# Substitutions in a nanobody against a DUF2277 protein

The target is a DUF2277 domain-containing protein. Its binding site spans two helical segments and neighbouring loops, mixing charged side chains with hydrophobic patches.

Target sequence: MCRNIKTLFNFEPPATEDEIRASALQFVRKLSGFNTPSQANAAAFARAVDDVADVARTLLASLQTQAEPRNRDVEAEKARERSRARFG

Starting nanobody: QVQLQESGGGLVQAGGSLRLSCAASGTIENIVAMGWYRQAPGKEREFVAAILDDGTTYYADSVKGRFTISRDNAKNTVYLQMNSLKPEDTAVYYCAVYEYYLGVDEDYEYWGQGTQVTVSS

A model of the two together, with the target as the first chain:
């Protein structure tokens, strides 16, 4: 299943390091075609995830907006709705 | 980023009980659901039970009244109490954890390596 990379900018509280890395991982998986790297490719794969995350973190720290931040509780409820559909 | 450690499987006689545990560790952000699946030889993996972060529980019809799912939020651990076990419950039991991240429209699914449960008649 191909996962979308969604907007991380302008949430309260802000995107965490793990959230930035999850997006970077999804990007690297998409480009490389590997969901999980082999032992031989593990170092290159990990380096790529780190580098993409660093670029993303810098971008997010540099952006400005007058729009009100989005609420993380809304995101939590969306996740619960997905689980209810999965199990219910 | 999430690692799962299952325990509690084994061999038990019909009518007996087992308690499975699955501890989640690593960088844990937002676990919305934890659950158990099982796969018997020659069959597809099937749902057993799940519990959401708000305490809501779900059970497959085949285990209702015999199995109880619970979680310990302090330990990020899910439990499956299995009572009145039947030979038909023989399977590899897998822990599953569903984590969401801000900005990702789908949950990340994490799976344990499985623990064998064998119920002898």

All structures and binding effects here come from computation, not experiment. Numbering runs sequentially along each chain rather than by an antibody scheme. Each step is compared with the parent sequence, the best design so far, and only improvements are carried forward.

## Step 1: Asparagine in place of Tyr58, histidine in place of Tyr100

Tyr58 in CDR2 touches target Phe87 and Gly88, while Tyr100 in CDR3 covers target Ala76 and Ala79. With both substitutions applied, binding is presumably reduced. No reliable complex emerges, and either tyrosine may be missed.

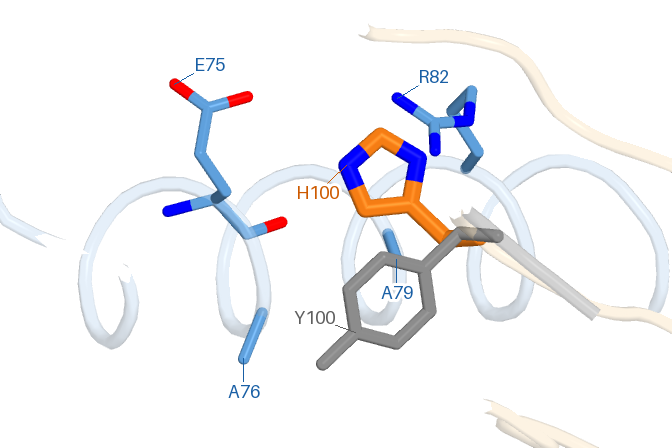
Histidine (orange) in place of Tyr100 (gray), overlaid on the parent pose near target Ala76 and Ala79 (blue). Only one of the repeated predictions is pictured each time, with dashes for its possible hydrogen bonds; only those that persist from model to model count as bonds in the text.

## Step 2: Alanine in place of Leu52

Leu52 in CDR2 rests against target Ser83 and Phe87. With alanine, the binder is predicted to hold the target far more firmly, and this becomes the parent sequence.

Ala52 makes no lasting contact. Elsewhere, binder Gln1 and Asn30 gain hydrogen bonds to target Asp18 and Glu19, Tyr100 reaches target Glu75, and Asp54 loses its salt bridge to target Arg84. Removing bulk may let the nanobody settle differently.

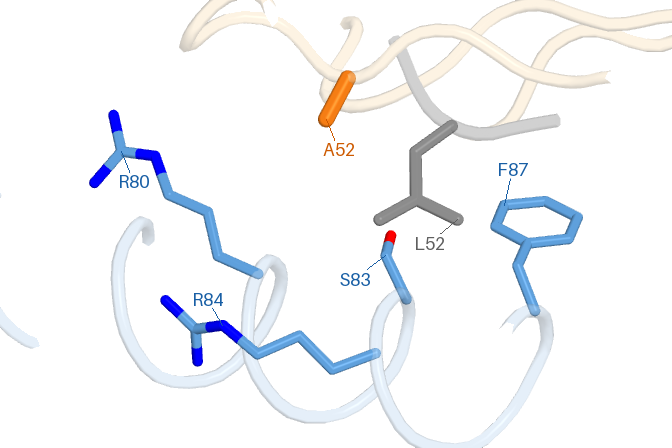
Alanine in place of Leu52, near target Ser83 and Phe87.

## Step 3: Threonine in place of Gly103

Gly103 in CDR3 forms a backbone-to-backbone hydrogen bond with target Lys6. In predicted binding, threonine is a large setback from the parent sequence. The binder's placement becomes uncertain, perhaps because this bond needs glycine's small size or flexibility.

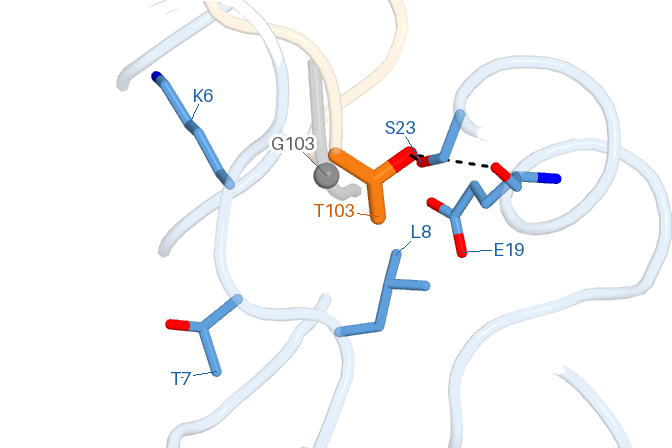
Threonine in place of Gly103, near target Lys6 and Leu8.

## Step 4: Aspartate in place of Glu29, arginine in place of Tyr101

Glu29 in CDR1 has no stable partner, while Tyr101 in CDR3 lies against target Asp18, Glu19 and Ala22. The pair improves predicted binding and is carried forward.

Arg101 keeps those contacts and adds a salt bridge to target Asp18, while Asp29 stays unengaged. Binder Gln1 gains another hydrogen bond to Asp18 and Val104 meets target Ala22, although binder Glu99 brings a like charge near Asp18. A cation plausibly suits this acidic patch, but neither substitution is tested alone.

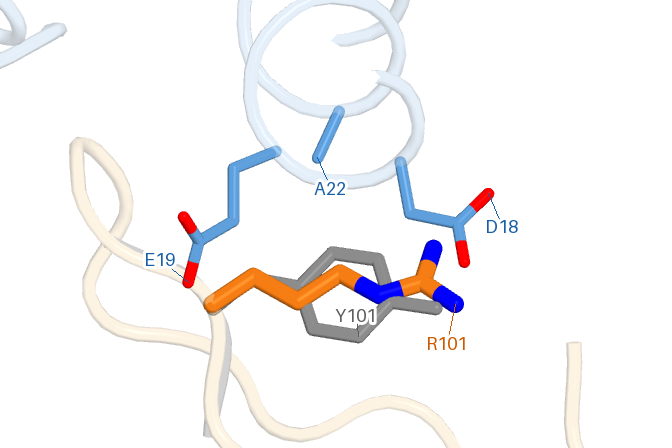
Arginine in place of Tyr101, near target Asp18, Glu19 and Ala22.

## Step 5: Asparagine in place of Leu102, lysine in place of Gly103

Leu102 in CDR3 nestles among target Leu8, Phe11, Ala15, Glu19, Arg72 and Glu75, with a backbone hydrogen bond to Glu19. Gly103 pairs with target Lys6. With these substitutions applied, binding is presumably much reduced. No dependable structure results. Asparagine may be too polar for the partly hydrophobic pocket, and lysine too bulky next door.

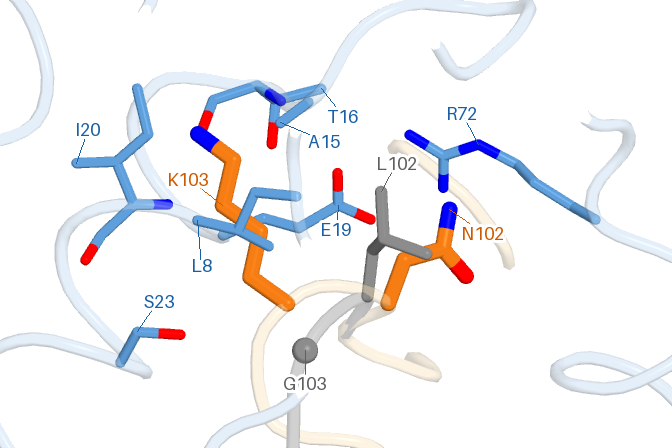
Asparagine and lysine in place of Leu102 and Gly103, overlaid on the parent pose near target Leu8 and Glu19.

## Step 6: Glutamate in place of Ala52, serine in place of Asp53

In CDR2, Ala52 lacks a steady contact and Asp53 forms a salt bridge with target Arg80. With both changes, the modelled binder holds the target more firmly and becomes the parent sequence.

Glu52 touches and hydrogen-bonds to target Ser83, while Ser53 gives up the bridge. Target Asp18 loses its bonds to binder Gln1, but also its unfavourable neighbour, binder Glu99. Glutamate may suit the target's serine hydroxyl better than leucine or alanine, though the credit belongs to the pair.

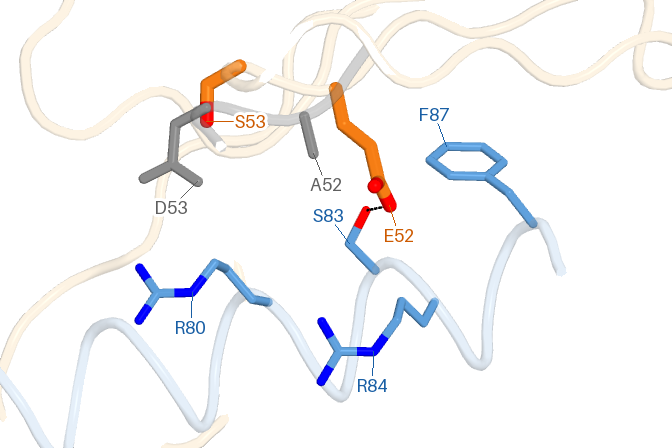
Glutamate and serine in place of Ala52 and Asp53, near target Arg80 and Ser83.

## Step 7: Glutamine in place of Tyr100

Tyr100 lies over target Ala76 and Ala79. In computed binding, glutamine falls far behind the parent sequence. Its contacts cannot be assigned with confidence. The small alanines probably offer a flat helical surface that favours a ring over a flexible amide.

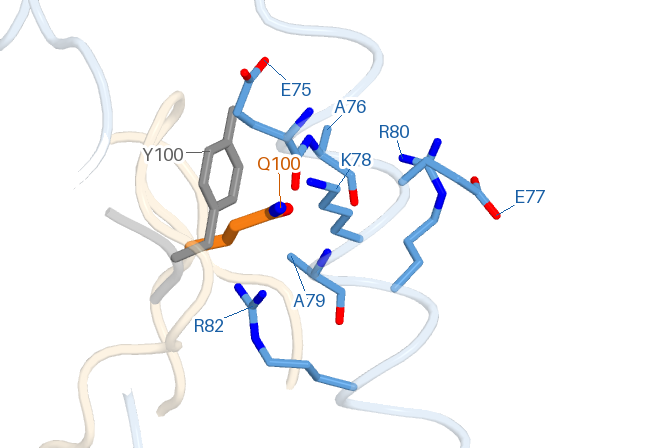
Glutamine in place of Tyr100, overlaid on the parent pose near target Ala76 and Ala79.

## Step 8: Tryptophan in place of Tyr100, isoleucine in place of Val104

Tyr100 covers the same alanines, and Val104 in CDR3 touches target Ala22 and Gln26. These substitutions greatly weaken predicted binding.

Both positions keep their partners, and Trp100 also reaches target Arg72 and Glu75. Binder Glu106 gains a salt bridge to target Arg3, but Arg101 loses its bridge to target Asp18. The extra bulk may shift the loop, so broader contact need not mean a better fit.

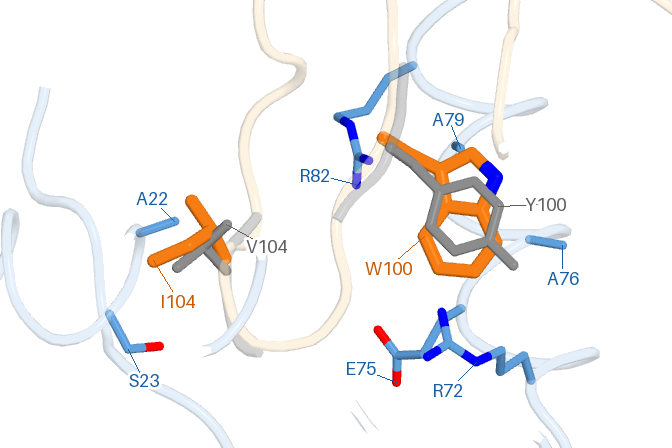
Tryptophan and isoleucine in place of Tyr100 and Val104, near target Ala22, Ala76 and Ala79.

## Step 9: Proline in place of Tyr98, glutamate in place of Asp105

In CDR3, Tyr98 leans on target Arg86 and Phe87. Asp105 forms salt bridges with target Lys6 and Arg82, and its backbone hydrogen-bonds to Arg82. With both replaced, binding is presumably far weaker. The complex is poorly defined. Proline may distort the backbone, and the longer acid may misplace its charge.

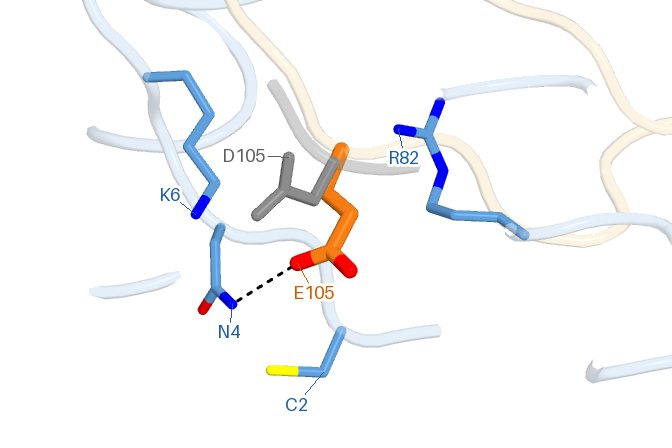
Glutamate in place of Asp105, near target Lys6 and Arg82.

## Step 10: Leucine in place of Val32

Val32 in CDR1 touches target Ala79. With leucine, the binder is expected to hold the target much less firmly. Leu32 keeps that contact, Glu52 gains a hydrogen bond to the backbone of target Arg84, and Asp105 meets target Asn4. These contacts do not explain the loss.

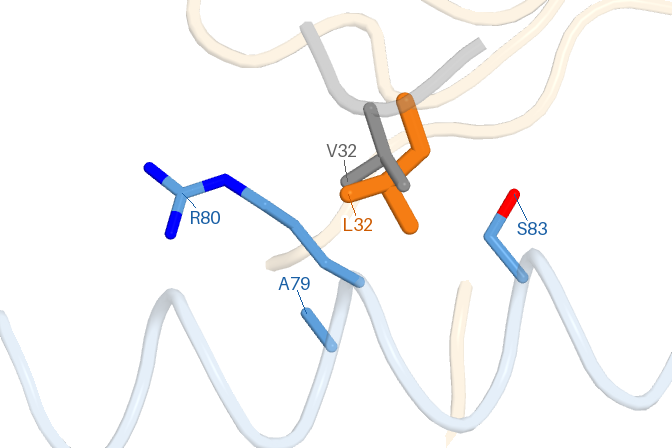
Leucine in place of Val32, near target Ala79, Arg80 and Ser83.

## Step 11: Lysine in place of Tyr100, serine in place of Arg101

Tyr100 covers the target's alanine patch, and Arg101 pairs with target Asp18. For predicted binding, this is a long way backward from the parent sequence. No trustworthy arrangement appears, and losing either the ring or the salt bridge could be responsible.

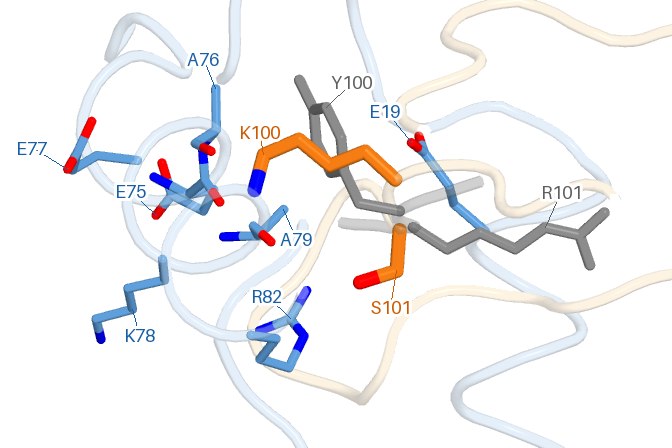
Lysine and serine in place of Tyr100 and Arg101, overlaid on the parent pose near target Glu19 and Ala76.

## Step 12: Threonine in place of Val32, arginine in place of Tyr98

Val32 contacts target Ala79, and Tyr98 contacts target Arg86 and Phe87. The substitutions sharply weaken computed binding. The bound geometry is unclear, but threonine adds polarity at a nonpolar contact, and arginine may repel target Arg86.

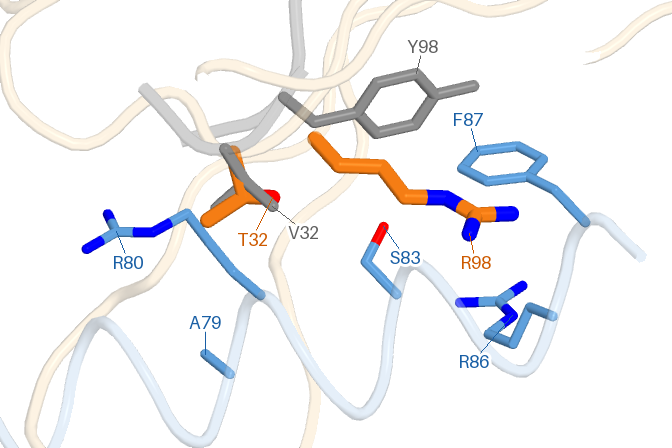
Threonine and arginine in place of Val32 and Tyr98, near target Ala79, Arg86 and Phe87.

## Step 13: Leucine in place of Ile28, proline in place of Leu102

Ile28 in CDR1 has no regular target contact, whereas Leu102 fills the pocket by target Leu8 and Phe11. With this pair applied, binding presumably drops steeply. No convincing complex forms in the model. Proline is the likelier cause, since it restricts the backbone and lacks an amide hydrogen, but its effect is not isolated.

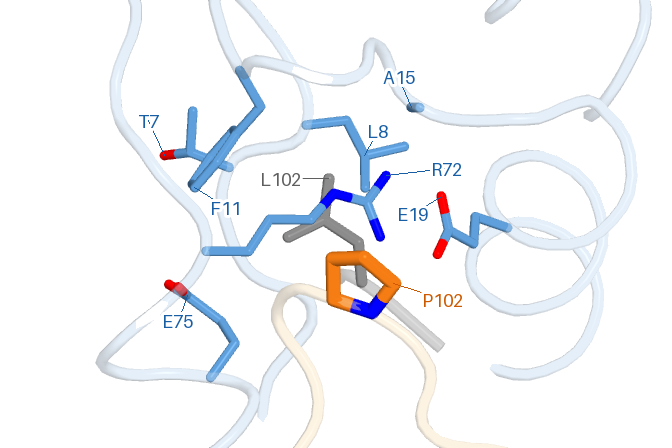
Proline in place of Leu102, overlaid on the parent pose near target Leu8, Phe11 and Glu19.

## Step 14: Serine in place of both Tyr100 and Arg101

These neighbours engage the target's alanine patch and its acidic Asp18 and Glu19. With two serines, the binder's predicted hold is far looser. Its position is unresolved, and serine is probably too short to reach either surface well.

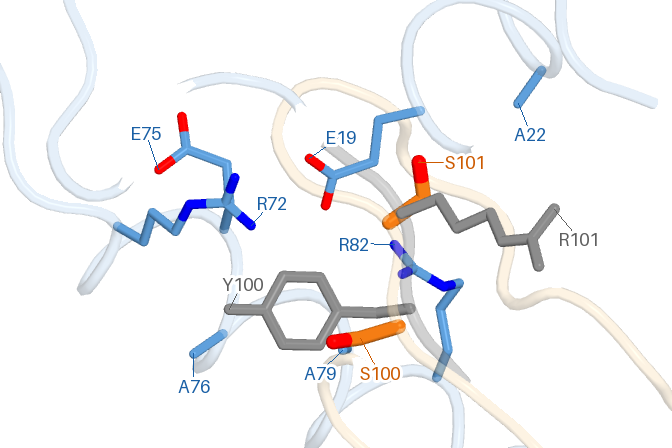
Serines in place of Tyr100 and Arg101, overlaid on the parent pose near target Glu19 and Ala79.

## Step 15: Leucine in place of Tyr100, phenylalanine in place of Leu102

Tyr100 rests on the target's alanines, and Leu102 occupies its pocket. In modelled binding, the pair is a major loss relative to the parent sequence. No clear binding mode remains. Both replacements are hydrophobic, which suggests that shape matters too.

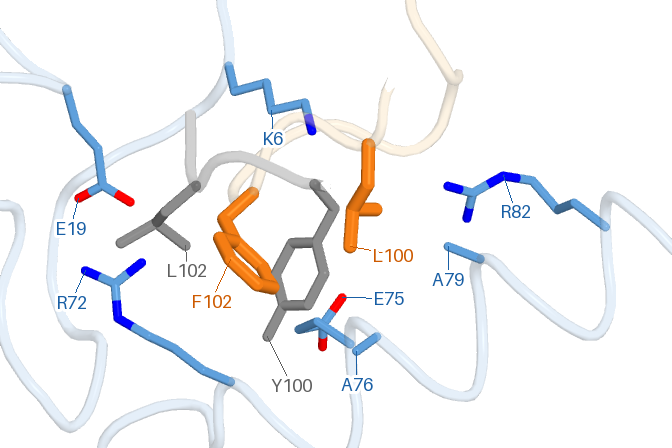
Leucine and phenylalanine in place of Tyr100 and Leu102, near target Glu19, Arg72 and Ala76.

## Step 16: Serine in place of Tyr100, isoleucine in place of Asp107

Tyr100 contacts the target's alanines, while Asp107 in CDR3 forms salt bridges with target Arg82 and Arg86. The substitutions greatly weaken predicted binding. The interface cannot be placed reliably, plausibly because both a ring and a complementary charge are gone.

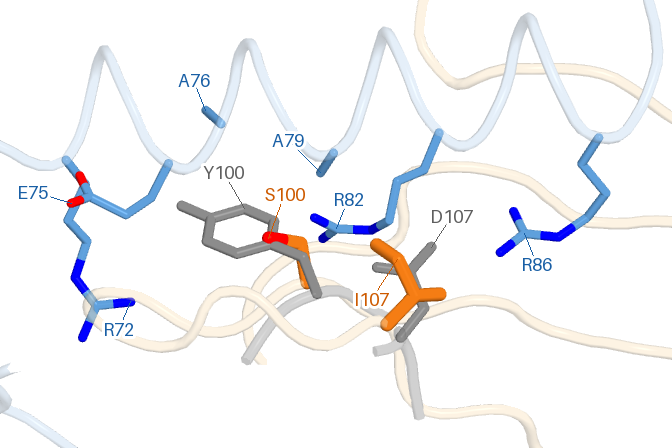
Serine and isoleucine in place of Tyr100 and Asp107, overlaid on the parent pose near target Ala79, Arg82 and Arg86.

## What this target wants from a binder

The best design comes from step 6 and carries Asp29, Glu52, Ser53 and Arg101. Its interface is confidently modelled, and its predicted binding is far better than at the start.

Final nanobody: QVQLQESGGGLVQAGGSLRLSCAASGTIDNIVAMGWYRQAPGKEREFVAAIESDGTTYYADSVKGRFTISRDNAKNTVYLQMNSLKPEDTAVYYCAVYEYRLGVDEDYEYWGQGTQVTVSS

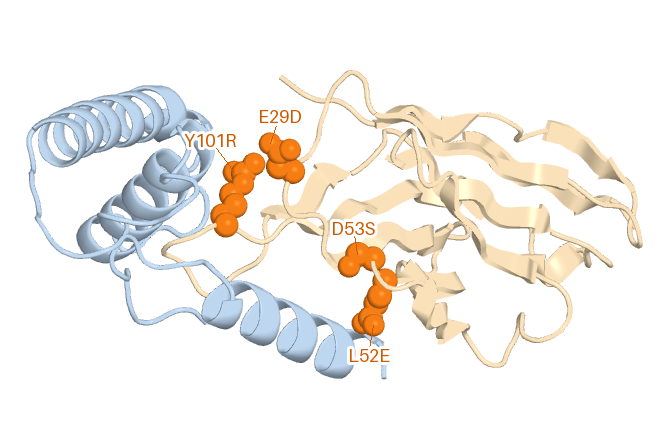
The final complex, with the target pale blue, the binder pale orange and side chains that differ from the start as orange spheres.

The predictions favour an interface carried mainly by CDR3: Tyr100 over the target's alanines, Leu102 in the pocket and Gly103 against the backbone of target Lys6. Complementary charges surround them, with binder Arg101 facing target Asp18, Asp105 facing target Lys6 and Arg82, Glu106 facing target Arg29, and Asp107 facing target Arg82 and Arg86.

Binder Ala33, Phe47, Ala50, Tyr58 and Tyr98 enclose target Phe87. Nearby, the predictions favour valine at binder position 32, and at 52 either alanine or, better, glutamate together with Ser53.

They disfavour leucine at 32 or 52, glutamine at 100 and threonine at 103, each tested alone. Every variant replacing Tyr98, Tyr100 or Leu102 also fares worse, though mostly in paired substitutions that leave the individual causes uncertain.